The target is the Mn-dependent transcriptional regulator (DtxR family) from Halopenitus malekzadehii.

Target sequence, possibly a single domain: MSTLPEMERRGVHYLLAVAVLSDADDEERVPTGEIRSVLDVAPATVTEMVSKLDDRGLVDHEKYHGVTLTRHGDAIASDLAARVCVVSTYFESEFAAELDHRAAIDIAFTLPADGISTIREVTDSPCLDLCPEADGTAENRADR

Starting nanobody (VHH), numbered sequentially along the chain: EVQLVESGGGLVQAGGSLRLSCVASGIRTRIYMVAWYRQPPGNERDWVATISRSGTNYADSVKGRFTVSRDNAKNTLYLQMNSLEPEDTATYYCWDWFLGIWGQGTLVTVSS

Folding the sequences together gives this model.
């Protein structure tokens, strides 16, 4: 089963927050205060989790100057974002159910890659066509 | 706290045009994936259009009449609605898939 690299479930939320706050055309670092605001968590918690992501090579944290995604982190975040899109869209279109965004992230993180593919195949909803492709591997983006 | 605020709704005659805006506030804006939905009176919310980093897409009922665009310098997402029909009457919402938040909505009424 093709899976995302191992990381804590909480770390996924932080990685995605950095990705959402990042501009692909902008070199500015994301201040930890913005991450804290989006996630509504304590400052010490942000510092701890960003440090773990840095240790994993997913972000580059410069103390007092903020956070950027590494190339590896960006690839993983893009795959996760695609999964979250599919899960959120599926629940809204098939069940008229609006998931809490934390729940959508947790479900998307837990599902295997073939679970995401199955949702796309068994659901006849044009909304799912809007979601980016989740390729299941950060390095294999040439298969677009 | 991050909020989405829609504006630009109003009363317009059939065949007319409106431009809706969606502004994200509370942090630097990013558009990873944001969608426009609409809720006609007494009906469920329908998807209208999506804009993401990879492009745009539209519901069949609005293709060729509606255009979604963004202005990152103004932290604003737009929905340009042309050739409006009475069936387009609805409250229009923007939705951010990552934050899981909706705007409060802006009412569009198309009279014939």

All structures and outcomes here are computed predictions, not measurements.

## Candidate 1: R30E and Y32K

With R30E and Y32K in CDR1, the binder is predicted to bind the target less readily. The pair reverses one charge and replaces an aromatic ring with another charge. Neither this candidate nor the starting design docks reliably, so contacts cannot explain the drop. The starting design remains the current lead.

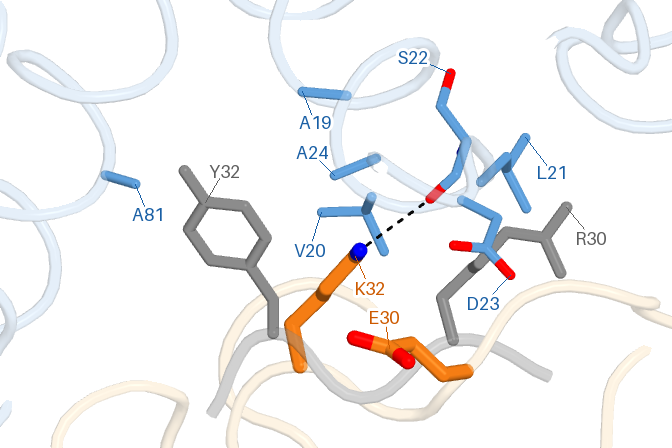
Binder R30E and Y32K near target A19 to A24, with old side chains gray, new ones orange and target residues blue. Here and below, any dashes link polar atoms that lie close in one sampled model; the description keeps to bonds found in a majority of the models.

## Candidate 2: Y32R and F98E

In our computational screen, Y32R in CDR1 with F98E in CDR3 is predicted to weaken binding. Both exchange aromatic rings for charges, which are costly to bury, but without a trustworthy pose the cause stays open. Neither is kept.

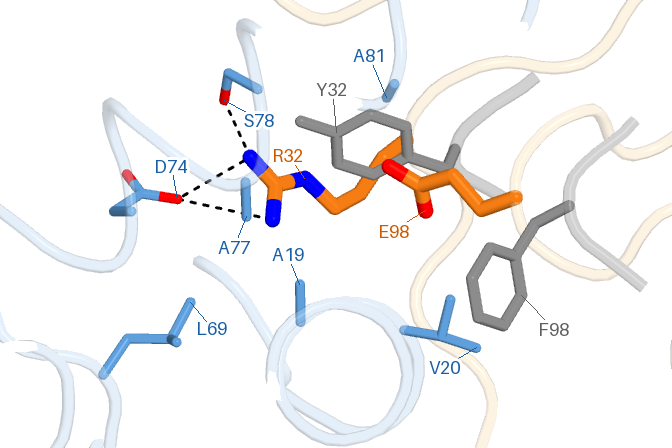
Binder Y32R and F98E, with target A19, V20, D74, S78 and A81.

## Candidate 3: F98L and G100D

Think of F98L with G100D, both in CDR3, as a predicted downgrade to binding. One shrinks a hydrophobic side chain, and the other puts an acid in place of flexible glycine. Placement on the target is still too uncertain to interpret, and the current lead stands.

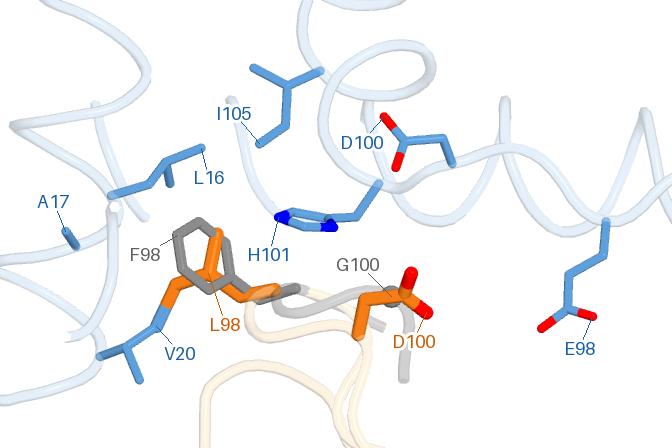
Binder F98L and G100D, with target L16, A17, V20, H101 and I105.

## Candidate 4: Y32W and T50V

Given Y32W in CDR1 and T50V in CDR2, the binder is expected to bind far more readily. A credible pose emerges, with binder W32 against target V20 and binder V50 against target P126. Tryptophan offers a broader ring and valine replaces a hydroxyl with a methyl, plausibly suiting these nonpolar partners. Their individual shares are unknown, and both enter the new lead.

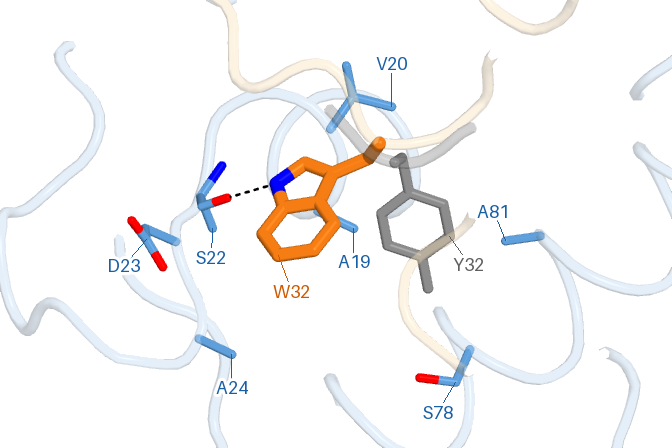
Binder Y32W, with target V20, S22, D23 and A24.

## Candidate 5: R28T

Our screen predicts that R28T in CDR1 leaves binding about unchanged. Binder R28 forms a salt bridge with target E28, whereas threonine only grazes target L21. Binder M33 also shifts from target V84 to V20, and binder W97 from target S88 to A81. The bridge appears dispensable, perhaps because water competes for these charges. The current lead keeps R28.

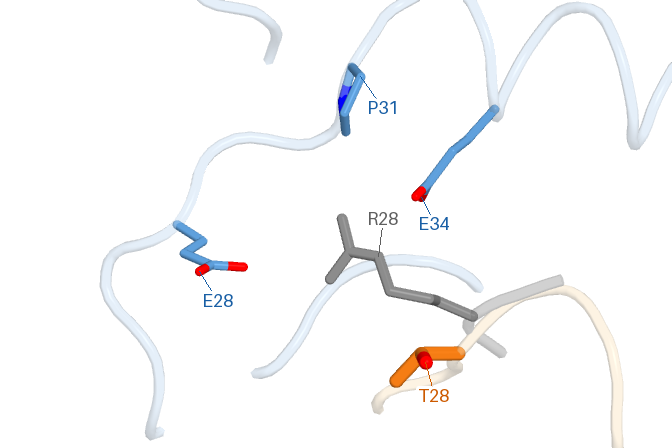
Binder R28T, with target E28, P31 and E34.

## Candidate 6: R28K

Consider R28K a neutral mutation for predicted binding. Lysine retains the positive charge but only brushes target L21 and E28, without arginine's salt bridge. This again suggests that the bridge adds little, and the mutation is set aside.

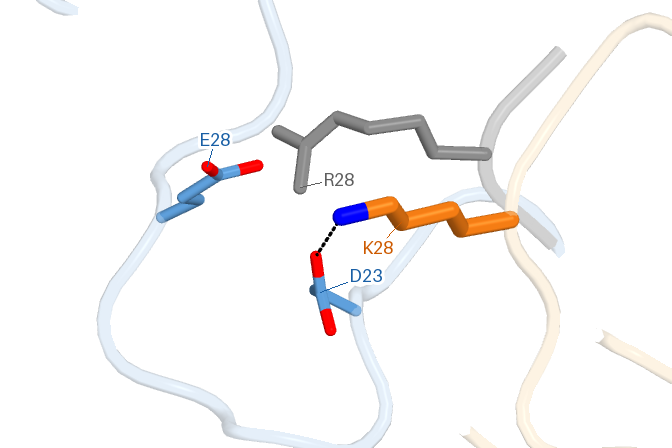
Binder R28K near target D23 and E28, with the old binder laid onto the new pose.

## Candidate 7: S54G

Carrying S54G in CDR2, the binder is modelled to bind much as before. Neither serine nor glycine holds a lasting contact with the target here, so removing the side chain probably costs little. S54 stays.

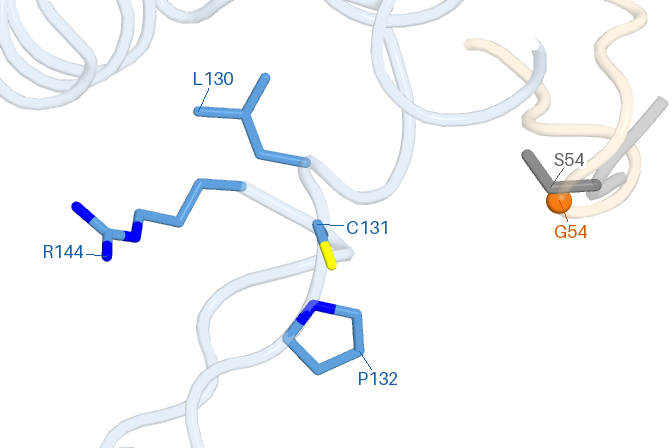
Binder S54G, with target L130, C131, P132 and R144.

## Candidate 8: M33W

In the computed comparison, M33W in CDR1 leaves binding essentially level. Methionine lies against target A81 and V84, while tryptophan lies against V20 and A81. The larger side chain seems merely to trade one hydrophobic partner for another, and it is not carried forward.

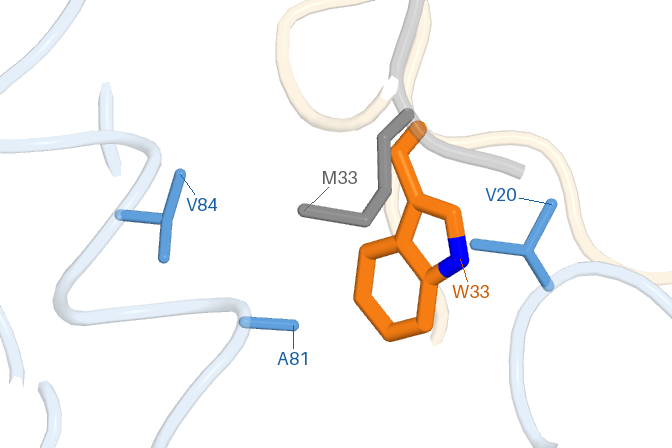
Binder M33W, with target V20, A81 and V84.

## Candidate 9: W95L and F98W

Think of W95L with F98W, both in CDR3, as a large predicted downgrade. Binder W95 rests on target S88, T89 and E92, but leucine makes no stable contact. Binder R45 and W102 also lose target E92, and binder M33 moves from target V84 to C85.

Binder W98 keeps phenylalanine's partners, target L16, A17, V20, V38 and I105. That makes W95L the likelier cause, although neither mutation is tested alone. Both are dropped.

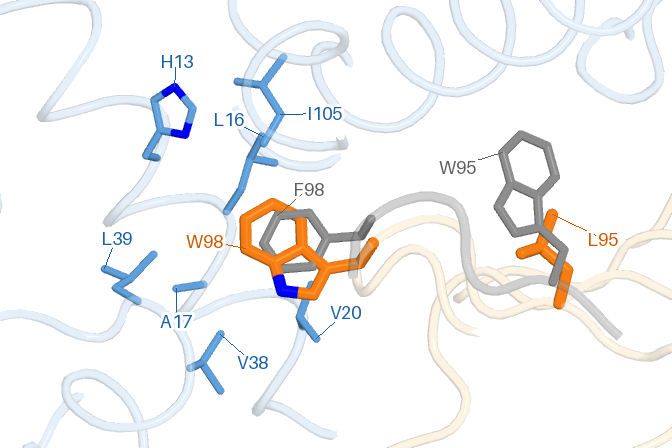
Binder F98W and W95L, with target L16, A17, V20, V38 and I105.

## Candidate 10: G100I

With G100I in CDR3, the binder is predicted to bind less readily. Glycine just skims target E98 and H101, and isoleucine settles against H101. However, binder M33 loses target V84, binder W97 loses target S88, and binder N72 loses its hydrogen bond to target D23. A branched side chain may restrict the loop and unsettle the wider fit. G100 is retained.

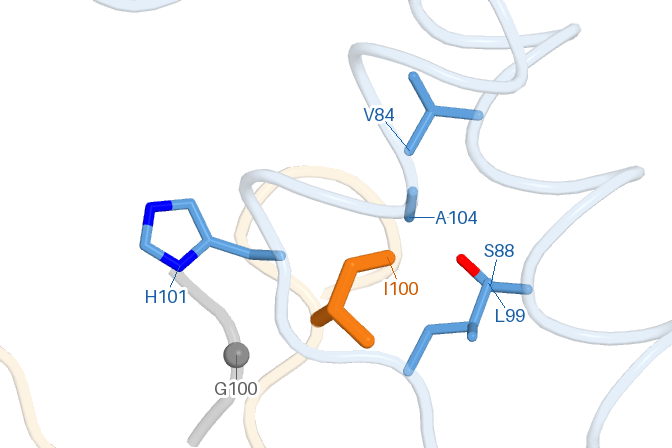
Binder G100I, with target V84, S88, H101 and A104.

## Candidate 11: S52L

Our screen predicts that S52L in CDR2 strengthens binding. Serine has no persistent partner, while leucine reaches target A82, C85 and L130, and binder I27 picks up target V38. Covering this nonpolar patch apparently outweighs the losses: binder R45's salt bridge to target E92, and binder W95's contacts with target S88 and T89. This candidate becomes the current lead.

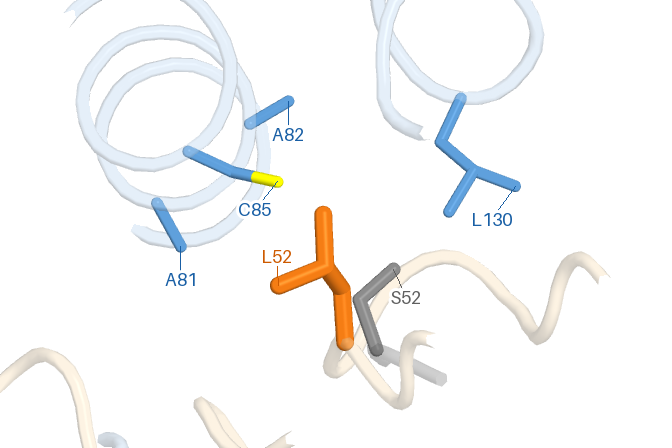
Binder S52L, with target A81, A82, C85 and L130.

## Candidate 12: L99F

Treat L99F in CDR3 as neutral for predicted binding. Leucine sits at the fringe of target V38 and H101, and phenylalanine makes firmer contact with V38. The extra packing brings no evident benefit, so L99 stays.

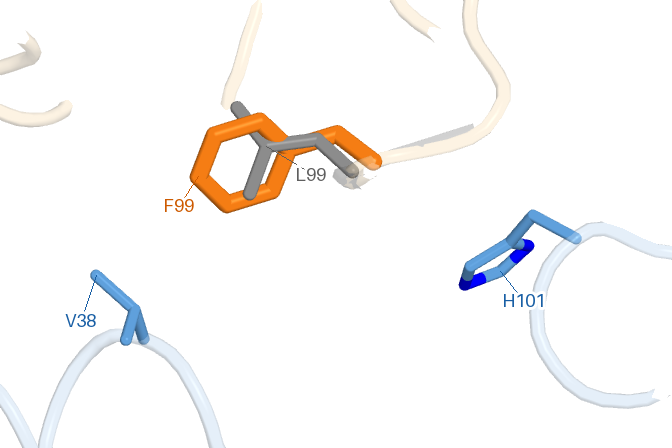
Binder L99F, with target V38 and H101.

## Candidate 13: R28Y and N57F

Bearing R28Y in CDR1 and N57F in CDR2, the binder is expected to bind far less readily. In the current lead, binder R28 pairs with target E34, whereas tyrosine lies on target V20. Binder N57 hydrogen-bonds to the backbone of target P126 and contacts L130. Phenylalanine cannot form that bond and instead meets acidic target D129.

Binder T29 also loses its hydrogen bond to target V20, and binder L52 loses target C85, though binder W95 regains target S88. The earlier tolerance at binder position 28 casts suspicion on N57F, but a bulky tyrosine could also disturb CDR1. Neither is kept.

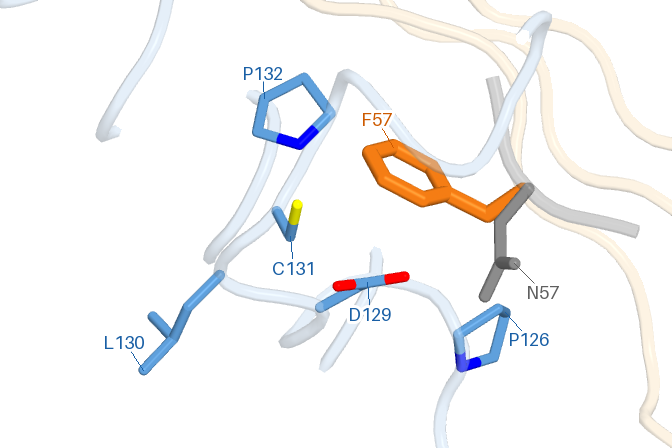
Binder N57F, with target P126, D129 and L130.

## Candidate 14: R53L and F98L

In the screen, R53L in CDR2 with F98L in CDR3 is predicted to weaken binding. Binder R53 gives up a salt bridge to target D74 and a hydrogen bond to the A19 backbone, and leucine instead lies along target A19, A77, S78 and A81. Binder L98 keeps target L16, A17, V20 and V38 but loses L39 and I105, so it may underfill this hydrophobic pocket.

Binder M33 gains target L16, while binder R30 loses its salt bridge to target E28. Either mutation could be responsible, and the current lead is unchanged.

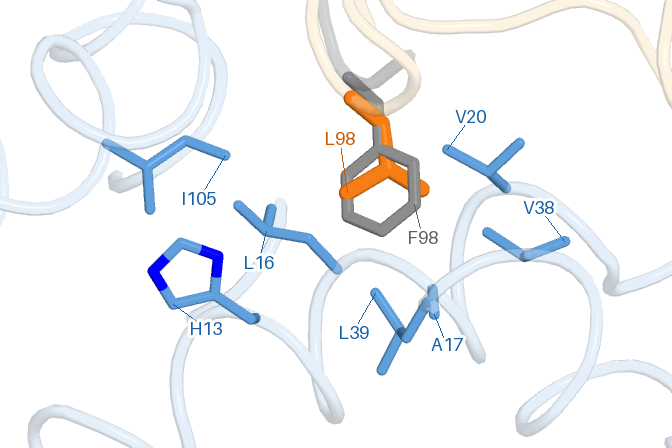
Binder F98L, with target L16, A17, V20, V38, L39 and I105.

## Candidate 15: T29G and R53P

Think of T29G in CDR1 with R53P in CDR2 as neutral for predicted binding. Glycine lacks threonine's hydrogen bond to the target V20 backbone and only lightly meets V20, L21 and S22. Proline trades arginine's polar bonds for packing against target S78 and A81. Binder I27 loses target V38, and binder R30 loses target D23 and E28.

These contacts seem replaceable, which points tentatively to F98L as the cost in the previous candidate. Neither mutation is carried forward.

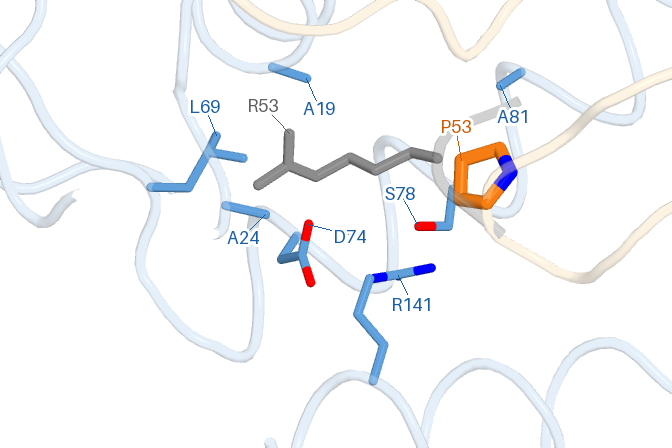
Binder R53P, with target A19, D74, S78 and A81.

## Candidate 16: W97F

With W97F in CDR3, the binder is predicted to bind more readily. Both rings contact target V84, C85 and S88, so the gains lie elsewhere: binder R45 recovers its salt bridge to target E92, and binder W95 gains target S88 and E92. The smaller ring may let its neighbors settle closer to this helix. This candidate becomes the current lead.

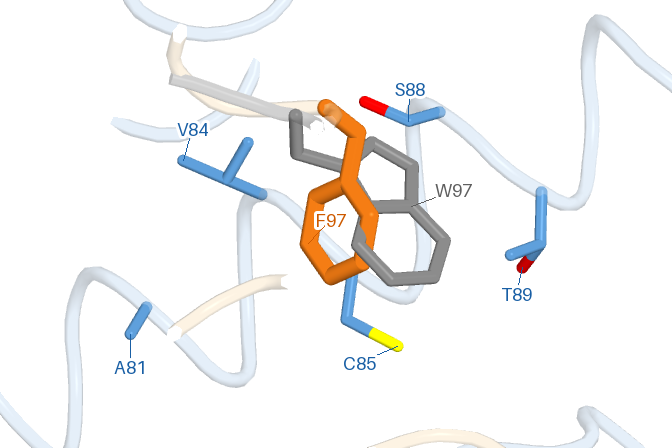
Binder W97F, with target V84, C85 and S88.

## What the predictions favor

The best design carries Y32W, T50V, S52L and W97F. It has a confidently modelled interface and far better predicted binding than the start.

Final sequence: EVQLVESGGGLVQAGGSLRLSCVASGIRTRIWMVAWYRQPPGNERDWVAVILRSGTNYADSVKGRFTVSRDNAKNTLYLQMNSLEPEDTATYYCWDFFLGIWGQGTLVTVSS

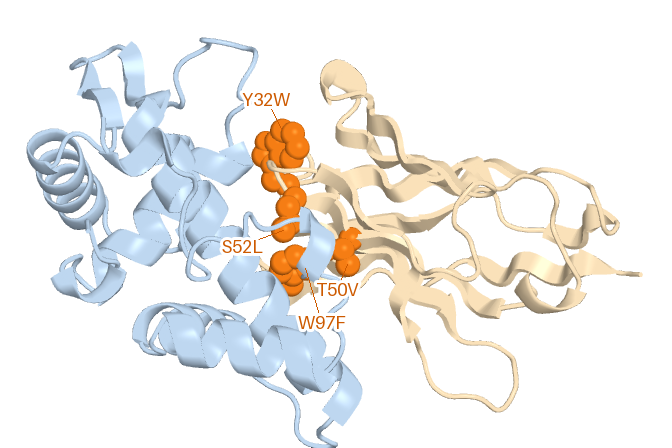
The whole final complex, with the target pale blue, the binder pale orange and side chains that differ from the start as orange spheres.

The predictions favor well-fitted hydrophobic side chains on several neighboring patches. Binder F98 fills the pocket formed by target L16, A17, V20, V38 and I105, with binder W32 and M33 also covering target V20. Binder F97 and W95 follow the target helix from V84 to E92, where phenylalanine suits position 97 better than tryptophan. Aliphatic L52 in the binder covers target A81, A82, C85 and L130, and binder V50 meets target P126.

Among the binder's polar residues, N57 looks worth keeping for its hydrogen bond to the target P126 backbone. The salt bridges from binder R28 and R53 appear less important, and extra bulk at binder positions 33 and 99 brings no predicted gain.

The predictions argue against isoleucine at binder position 100. They also discourage charges at binder position 32, shrinking W95, replacing F98, and aromatic rings at 28 and 57, although each of these is seen only alongside another mutation.